Scientist: The target is a NUDIX domain-containing protein from Rhodospirillales.

Target sequence: MSIGDGHPHLDLTRILRPGDGVGALLLLEDGRYLLQRRDCITGIFFPDHWGCFGGAIDPGETAEQALVRELAEETGLDADLLPVRYFSRFDFDLSFAGCGRIFRTFFEVQVSGDALSHARLGEGREMRAFSAAEVLSLSPVTPYDGFGLWMHINQGRLRPAV

Starting minibinder: MVVAKLKFDLVTIELLDDGEVRMYMNDPNYRIEREVEEEDDYTTITYRIYKKDGKEPIGKIVYER

Here is the predicted structure of the unmutated complex.
Amino acid sequence: MSIGDGHPHLDLTRILRPGDGVGALLLLEDGRYLLQRRDCITGIFFPDHWGCFGGAIDPGETAEQALVRELAEETGLDADLLPVRYFSRFDFDLSFAGCGRIFRTFFEVQVSGDALSHARLGEGREMRAFSAAEVLSLSPVTPYDGFGLWMHINQGRLRPAV
Amino acid sequence: MVVAKLKFDLVTIELLDDGEVRMYMNDPNYRIEREVEEEDDYTTITYRIYKKDGKEPIGKIVYER
């Protein structure tokens, strides 16, 4: 894979800066990840990429409050009624390449079959469930959600904190 | 030995069989250096990105585990 072959986040003449935010690792009962396809419109960061549900933290919100709000808006899921666990947070500063900077806090959210039966897509082009193996081969995926998903899928193999 | 890989346009990320993560810049005009800070409850890993011959970082990837 070549660097700078015209991929949207490598367009150095156009800088997109996603806001600091939350990402939801939505896990179904069978272990699949529920992901969204981002809209294919100008002015958003990584258009037409797969990624996690989530979004920017509004002024005055905690990360947990933003998670609840974003999931309700984007899927109709009520995270206050589902098991939620902090997973990780990370800072991707690739602004030298025109990719912007993203600070994102990831939460694991367990989605029961009943909750899934009532979920609906409120934003984005498509919502789809992927096995871990499918996620690892999925393209295109936003770099920050791609890393978060990869870390979560491989979490049992990572060196623990010392 | 590499047991998992994640490749983006700018960077390749590998998981080794000892559980460590390493990262490479895909463009040889850049280099990347790893720093680890251990805390009581978590570890912070910082990868600093430089131009090949640069002295100051121009970017970074930071995560906690």
């Amino acid at each position: 894979m070549s660097i700078g072959d015209g991929h949207p986040h490598l367009d150095l003449t156009r800088i997109l800066r996603p806001g600091d935010g939350v990402g939801a690792l939505l896990l179904l009962e069978d272990g699949r990840y529920l992901l969204q396809r981002r809209d294919c419109i100008t002015g958003i960061f990584f258009p037409d990429h797969w990624g996690c549900f989530g979004g920017a933290i509004d002024p005055g919100e905690t990360a947990e409050q933003a998670l609840v709000r974003e999931l309700a808006e984007e899927t109709g899921l009520d995270a206050d009624l589902l098991p939620v666990r902090y997973f990780s947070r990370f800072d991707f500063d690739l602004s030298f390449a025109g990719c912007g900077r993203i600070f994102r806090t990831f939460f694991e959210v367990q989605v029961s079959g009943d909750a899934l039966s009532h979920a609906r897509l409120g934003e984005g082009r498509e919502m789809r469930a992927f096995s871990a193996a499918e996620v690892l081969s999925l393209s295109p995926v936003t770099p920050y959600d791609g890393f978060g998903l990869w870390m979560h899928i491989n979490q049992g193999r990572l060196r623990p904190a010392v | 030995m590499v047991v998992a890989k994640l490749k983006f346009d700018l960077v390749t990320i590998e998981l080794l069989d000892d559980g460590e993560v390493r990262m490479y810049m895909n463009d040889p005009n850049y280099r990347i250096e790893r720093e680890v800070e251990e805390e009581d409850d978590y570890t912070t890993i910082t990868y600093r990105i430089y131009k090949k011959d640069g002295k100051e970082p121009i970017g970074k990837i930071v995560y906690e585990r």

All the structures and binding effects here are computed, not measured.

Were the binder to carry Leu10Ile and Ile61Lys, how would it fare against the starting design?

Colleague: Likely far worse. Binder Leu10 rests against target Ala97, and binder Ile61 against target Phe92. With both replaced, the prediction finds no reliable placement for the binder. Lysine brings charge to a greasy contact and isoleucine branches closer to the backbone, but this round cannot separate their effects.

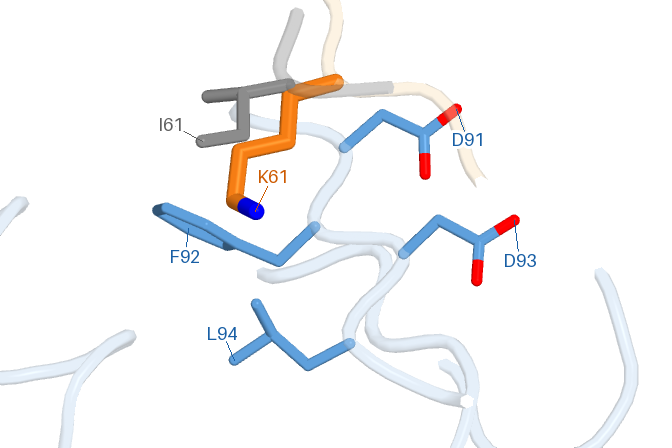
Ile61Lys near target Asp91, Phe92, Asp93 and Leu94, with the old side chain gray, the new one orange and target residues blue. Dashes in these pictures mark polar contacts in a single prediction; the text follows the consensus of the predictions, so the two can differ.

Scientist: Is Ile49Leu an improvement or a regression?

Colleague: A predicted regression. Ile49, in the binder's fifth strand, leans on target Phe96, and with leucine the binding arrangement becomes uncertain. The two are equally large and similarly greasy, so shape may matter: isoleucine's early branch tends to suit strands.

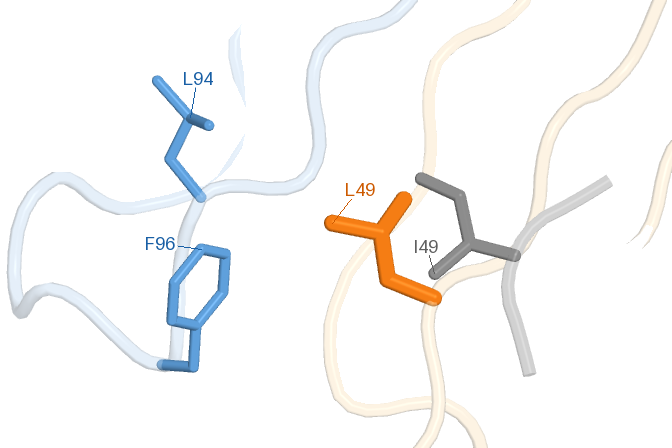
Ile49Leu beside target Leu94 and Phe96.

Scientist: Does the binder bind better with Ile61Lys alone?

Colleague: No, it is predicted to bind worse, with no dependable pose. A charged lysine probably covers target Phe92 less well than isoleucine does. The drop is smaller than in the first round, suggesting that Leu10Ile adds a cost of its own there.

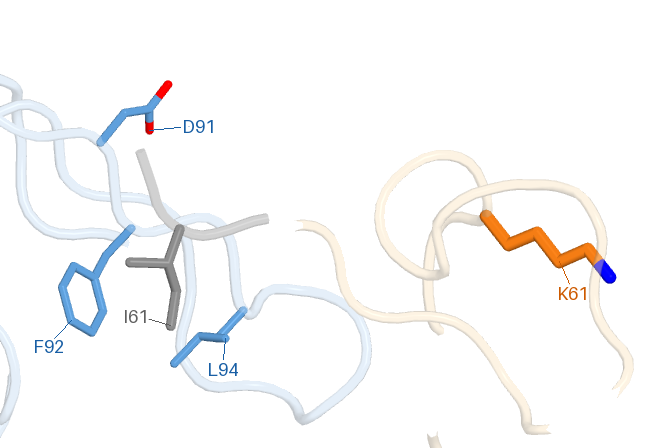
Ile61Lys laid onto the earlier design's pose, near target Asp91, Phe92 and Leu94.

Scientist: How would the binder fare with Gly59Tyr?

Colleague: Likely far worse. Gly59, in the binder's sixth strand, just grazes target Asp93 and Phe96, and the variant has no convincing fit. Glycine has no side chain, so a bulky ring may crowd this spot or disturb the strand.

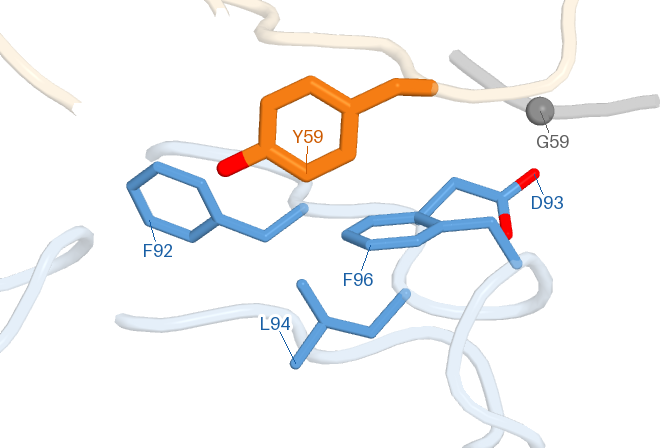
Gly59Tyr near target Phe92, Asp93, Leu94 and Phe96.

Scientist: Is Asp9Gln a gain or a loss?

Colleague: Neither; it is computed to perform on par. Asp9 sits in a binder loop without lasting target contact, and glutamine only brushes target Cys99. Removing the charge apparently achieves little by itself. The starting sequence remains the best design so far.

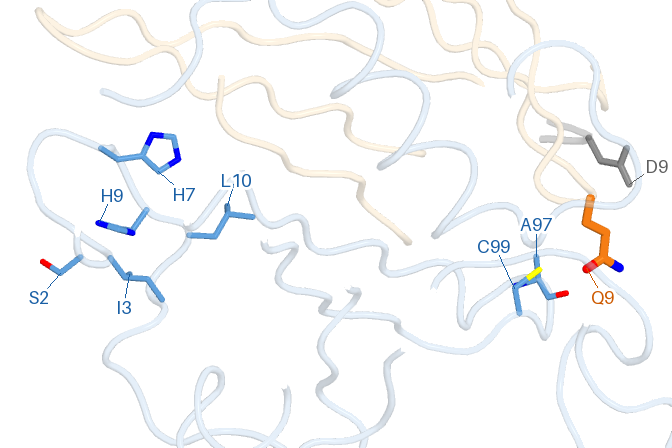
Asp9Gln with nearby target residues, including His7, Leu10, Ala97 and Cys99.

Scientist: Does Leu10Asn improve binding?

Colleague: No, the prediction is worse, and the binder's position becomes unclear. Leucine gives this loop a nonpolar contact with target Ala97. Asparagine's amide needs hydrogen-bond partners, which an alanine side chain cannot supply, and that may explain the decline.

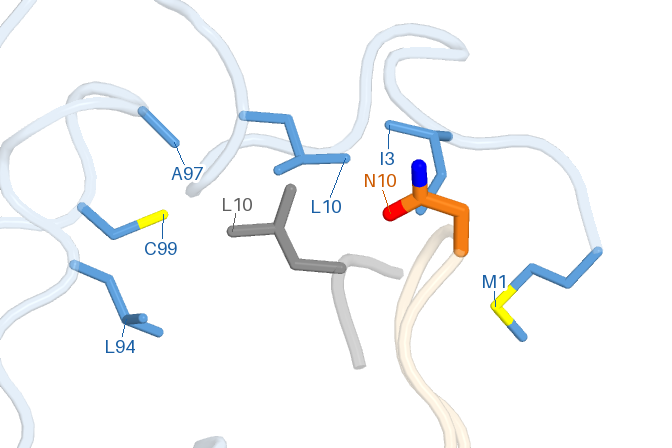
Leu10Asn laid onto the earlier design's pose, near target residues including Leu94, Ala97 and Cys99.

Scientist: How would Glu14Arg compare with the best design so far?

Colleague: Likely on par. Either side chain at this position in the binder's second strand makes only glancing contact with target Trp150. Since even reversing the charge matters so little, it probably points away from the interface.

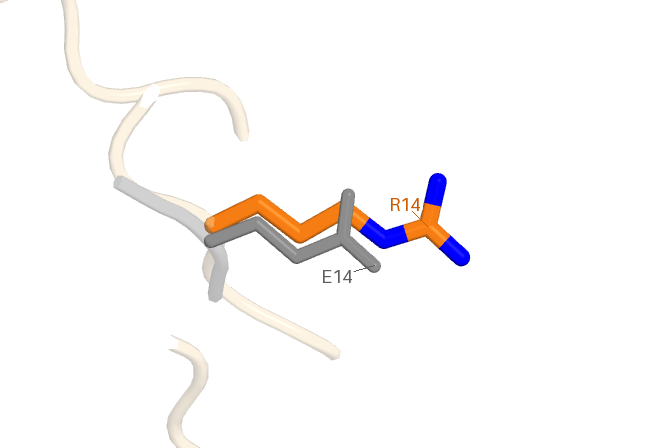
Glu14Arg, with no target residue close enough to be drawn.

Scientist: Are Ala4Val and Arg65Gly together an improvement or a regression?

Colleague: A regression in predicted binding, with no trustworthy pose. Binder Ala4 lies against target Trp150. Binder Arg65 touches target Arg159 and hydrogen-bonds to its backbone, despite their like charges. Valine could crowd the first site and glycine could loosen the second; either might be responsible.

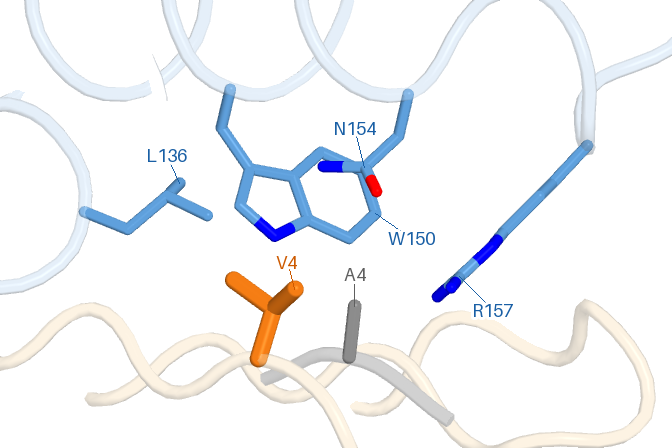
Ala4Val near target Leu136, Trp150, Asn154 and Arg157.

Scientist: Does the binder do better with Leu10Ile and Ile58Tyr?

Colleague: No, it is expected to do worse, and its placement is unresolved. The original binder residues meet neighbors in a target loop, Leu10 touching Ala97 and Ile58 touching Phe96. Both swaps change shape, and tyrosine adds bulk, but neither can be singled out.

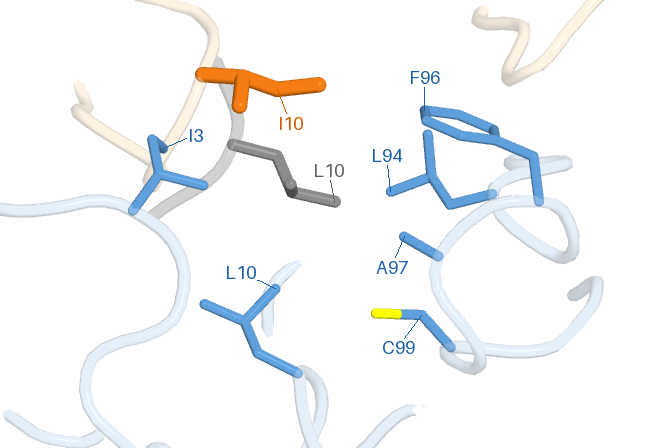
Leu10Ile laid onto the earlier design's pose, near target residues including Leu94, Phe96 and Ala97.

Scientist: Were the binder to carry Lys60Glu, how would it fare?

Colleague: Likely about the same. Binder Lys60 forms a salt bridge with target Asp91 but sits near the positive target Arg101. Glutamate reverses this, pairing with Arg101 while lying close to the negative Asp91. The trade seems to cancel out, and the backbone hydrogen bond to target Asp93 survives.

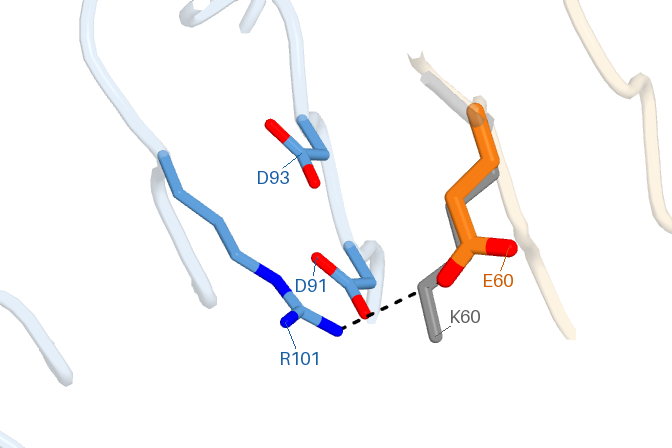
Lys60Glu with target Asp91, Asp93 and Arg101.

Scientist: Is Tyr30Leu a step forward or back?

Colleague: Neither; the predictions put it on par. From the binder's fourth strand, both tyrosine and leucine nestle against target Phe96. A nonpolar surface seems sufficient here, with no need for the ring or hydroxyl.

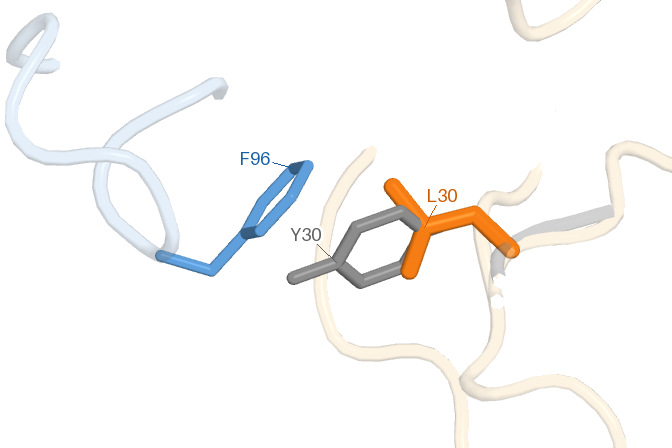
Tyr30Leu beside target Phe96, with the old binder laid onto the new pose.

Scientist: Does the binder bind better with Val62Ser?

Colleague: Yes, predicted binding improves, and this becomes the best design so far. Binder Val62 shares a backbone hydrogen bond with target Asp91 and also presses against that residue. Serine keeps the bond with less side-chain contact. A small polar group may be a more comfortable neighbor for aspartate, though no new contact accounts for the gain.

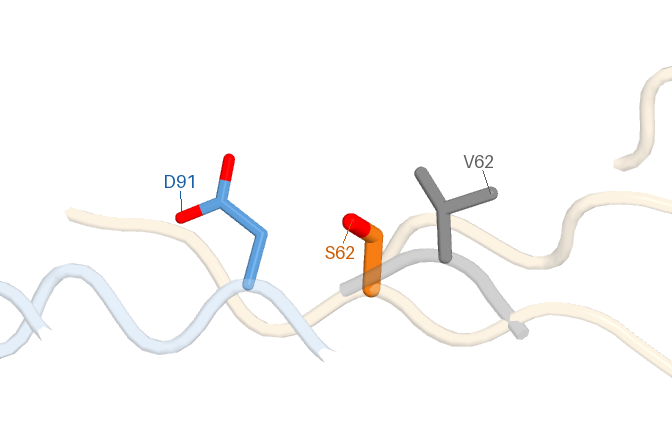
Val62Ser beside target Asp91.

Scientist: With Ser62 carried forward, how would Asp40Glu fare?

Colleague: Likely on par, so it is not kept. Asp40, in a binder loop, only skims target Val162, and glutamate makes no persistent contact. The charge is unchanged and the position looks peripheral.

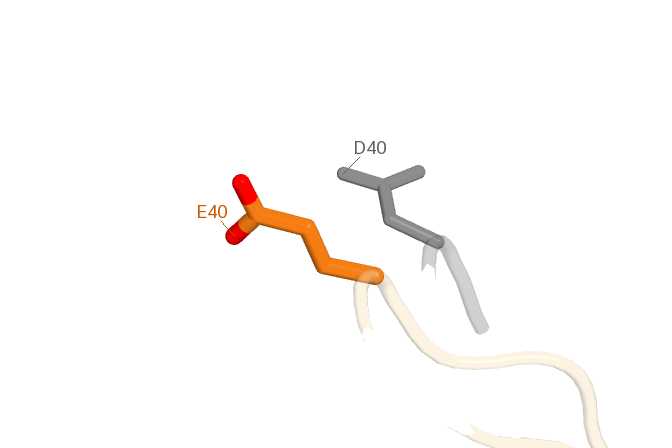
Asp40Glu, with the old binder laid onto the new pose and no target residue close enough to be drawn.

Scientist: Are Ile13Thr and Asp18Met an improvement or a regression?

Colleague: A large predicted regression, leaving no reliable binding arrangement. Binder Ile13 sits against target Phe147 and Trp150, while binder Asp18 lightly touches target Arg159. Threonine offers the rings less greasy surface, and methionine removes a negative charge near the arginine. Either or both could be costly.

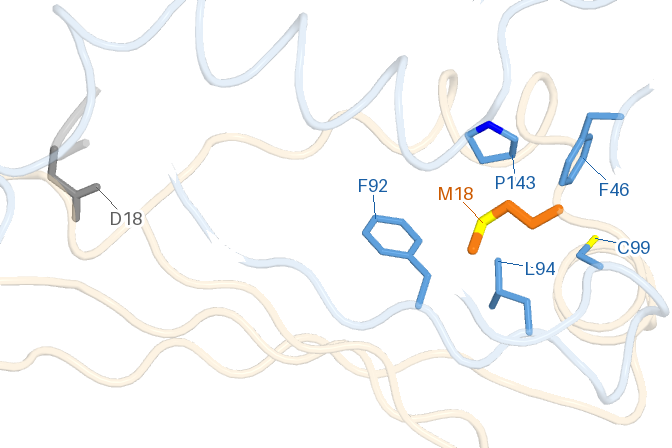
Asp18Met laid onto the earlier design's pose, with target Phe46, Phe92, Leu94, Cys99 and Pro143.

Scientist: Does Val21Ile improve binding?

Colleague: No, it is modelled as about the same and is not kept. In the best design so far, Val21 in the binder's third strand grazes target Trp150, Met151 and Leu158. The longer isoleucine settles more fully against target Phe147, Trp150 and Leu158. Why that brings no benefit is unclear from the contacts.

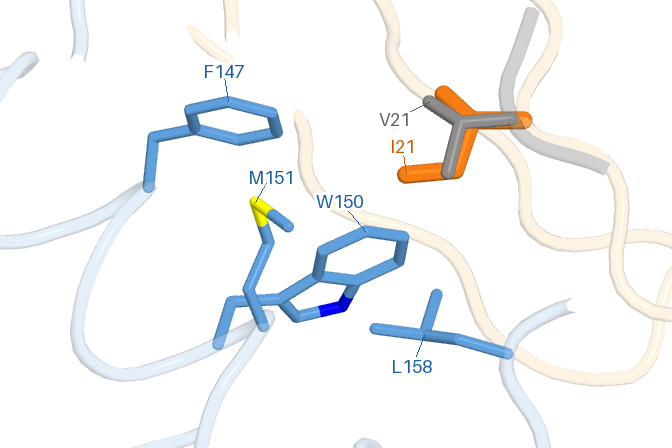
Val21Ile among target Phe147, Trp150, Met151 and Leu158.

Scientist: How would the binder fare with Ala4Ser and Leu10Val?

Colleague: Likely better, and both swaps join the best design so far. Like alanine, binder Ser4 lies against target Trp150, but it adds hydrogen bonds to Trp150 and Asn154. Binder Val10 preserves leucine's contact with target Ala97.

Elsewhere, binder Thr43 gains contact with target Ala161, binder Arg65 shifts from the like-charged target Arg159 toward Leu158, and binder Val3 loses a backbone hydrogen bond to target Arg157. A small hydroxyl finding polar partners is a plausible source of the gain, but the credit belongs to the pair.

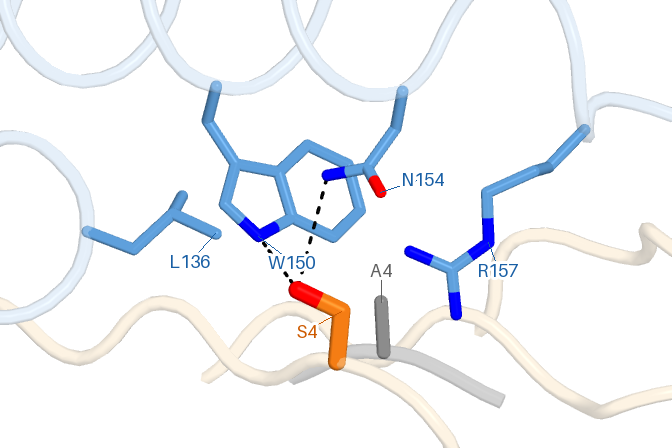
Ala4Ser near target Leu136, Trp150, Asn154 and Arg157.

Scientist: Is Asp9Leu an improvement or a regression?

Colleague: A predicted improvement, so it is carried forward too. Binder Asp9 now just brushes target Cys99, whereas leucine tucks against target Leu94, Cys99, Pro143 and Tyr144. Binder Phe8 also gains contact with target Tyr144 and Phe147, although binder Ile61 loses touch with target Leu94. Glutamine made little difference here in the starting design, so the benefit probably comes from filling a nonpolar patch rather than simply losing the charge.

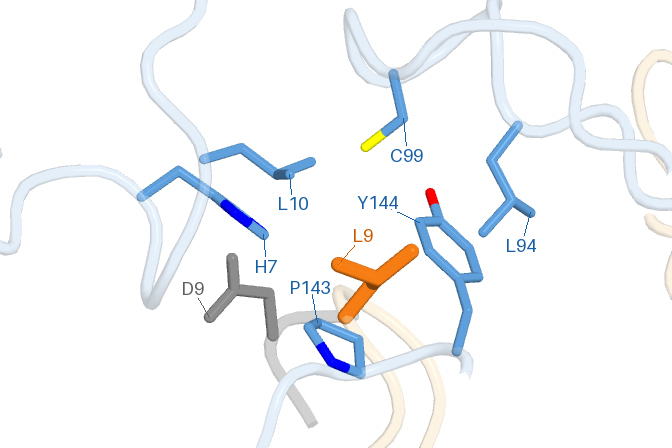
Asp9Leu among target His7, Leu10, Leu94, Cys99, Pro143 and Tyr144.

Scientist: Does the binder bind better with Leu6Phe?

Colleague: No, the computed result is about the same, and leucine stays. Leu6, in the binder's first strand, covers target Gly146, Phe147 and Trp150. Phenylalanine also reaches target Pro143, and binder Val10 picks up target Phe96, but binder Phe8 loses target Tyr144. These changes may offset each other.

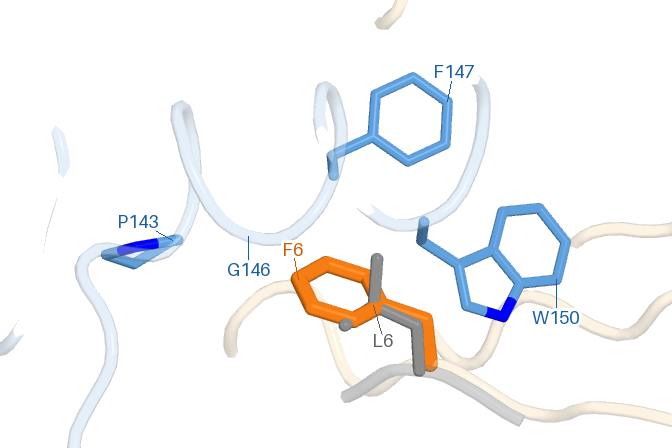
Leu6Phe against target Pro143, Gly146, Phe147 and Trp150.

Scientist: Which design is best overall?

Colleague: The one carrying Ala4Ser, Asp9Leu, Leu10Val and Val62Ser. It is predicted to bind far better than the start, with a confidently modelled interface.

Final sequence: MVVSKLKFLVVTIELLDDGEVRMYMNDPNYRIEREVEEEDDYTTITYRIYKKDGKEPIGKISYER

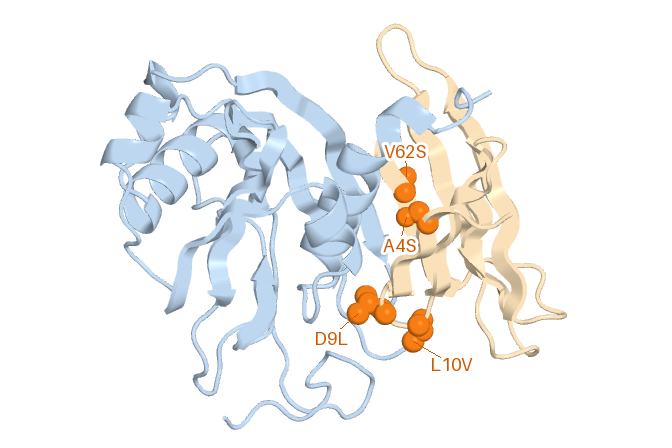
The final complex, with the target pale blue, the binder pale orange and side chains that differ from the start as orange spheres.

Scientist: What does this target want from a binder?

Colleague: The predictions favor nonpolar cover for its aromatic residues. Binder Leu6, Phe8, Ile13, Leu15 and Tyr63 cover the helical surface around target Phe147 and Trp150, while Leu9 fills the patch by target Leu94 and Tyr144. Binder Ile61 meets target Phe92, and Ile49, Ile58 and either tyrosine or leucine at position 30 surround target Phe96. A nonpolar residue at binder position 10 suits target Ala97.

They also favor a sixth strand that pairs with the target's backbone through binder positions 60, 62 and 64. Serine suits position 62 beside target Asp91, and the best design has another at position 4, hydrogen-bonding to target Trp150 and Asn154. Either charge is tolerated at binder positions 14 and 60.

On the binder, the predictions argue against lysine at 61, asparagine at 10, tyrosine at 59 and even leucine at 49. Ile13Thr with Asp18Met, Ala4Val with Arg65Gly, and both combinations containing Leu10Ile are also disfavored. Larger side chains at 6 and 21 add contact without a predicted gain.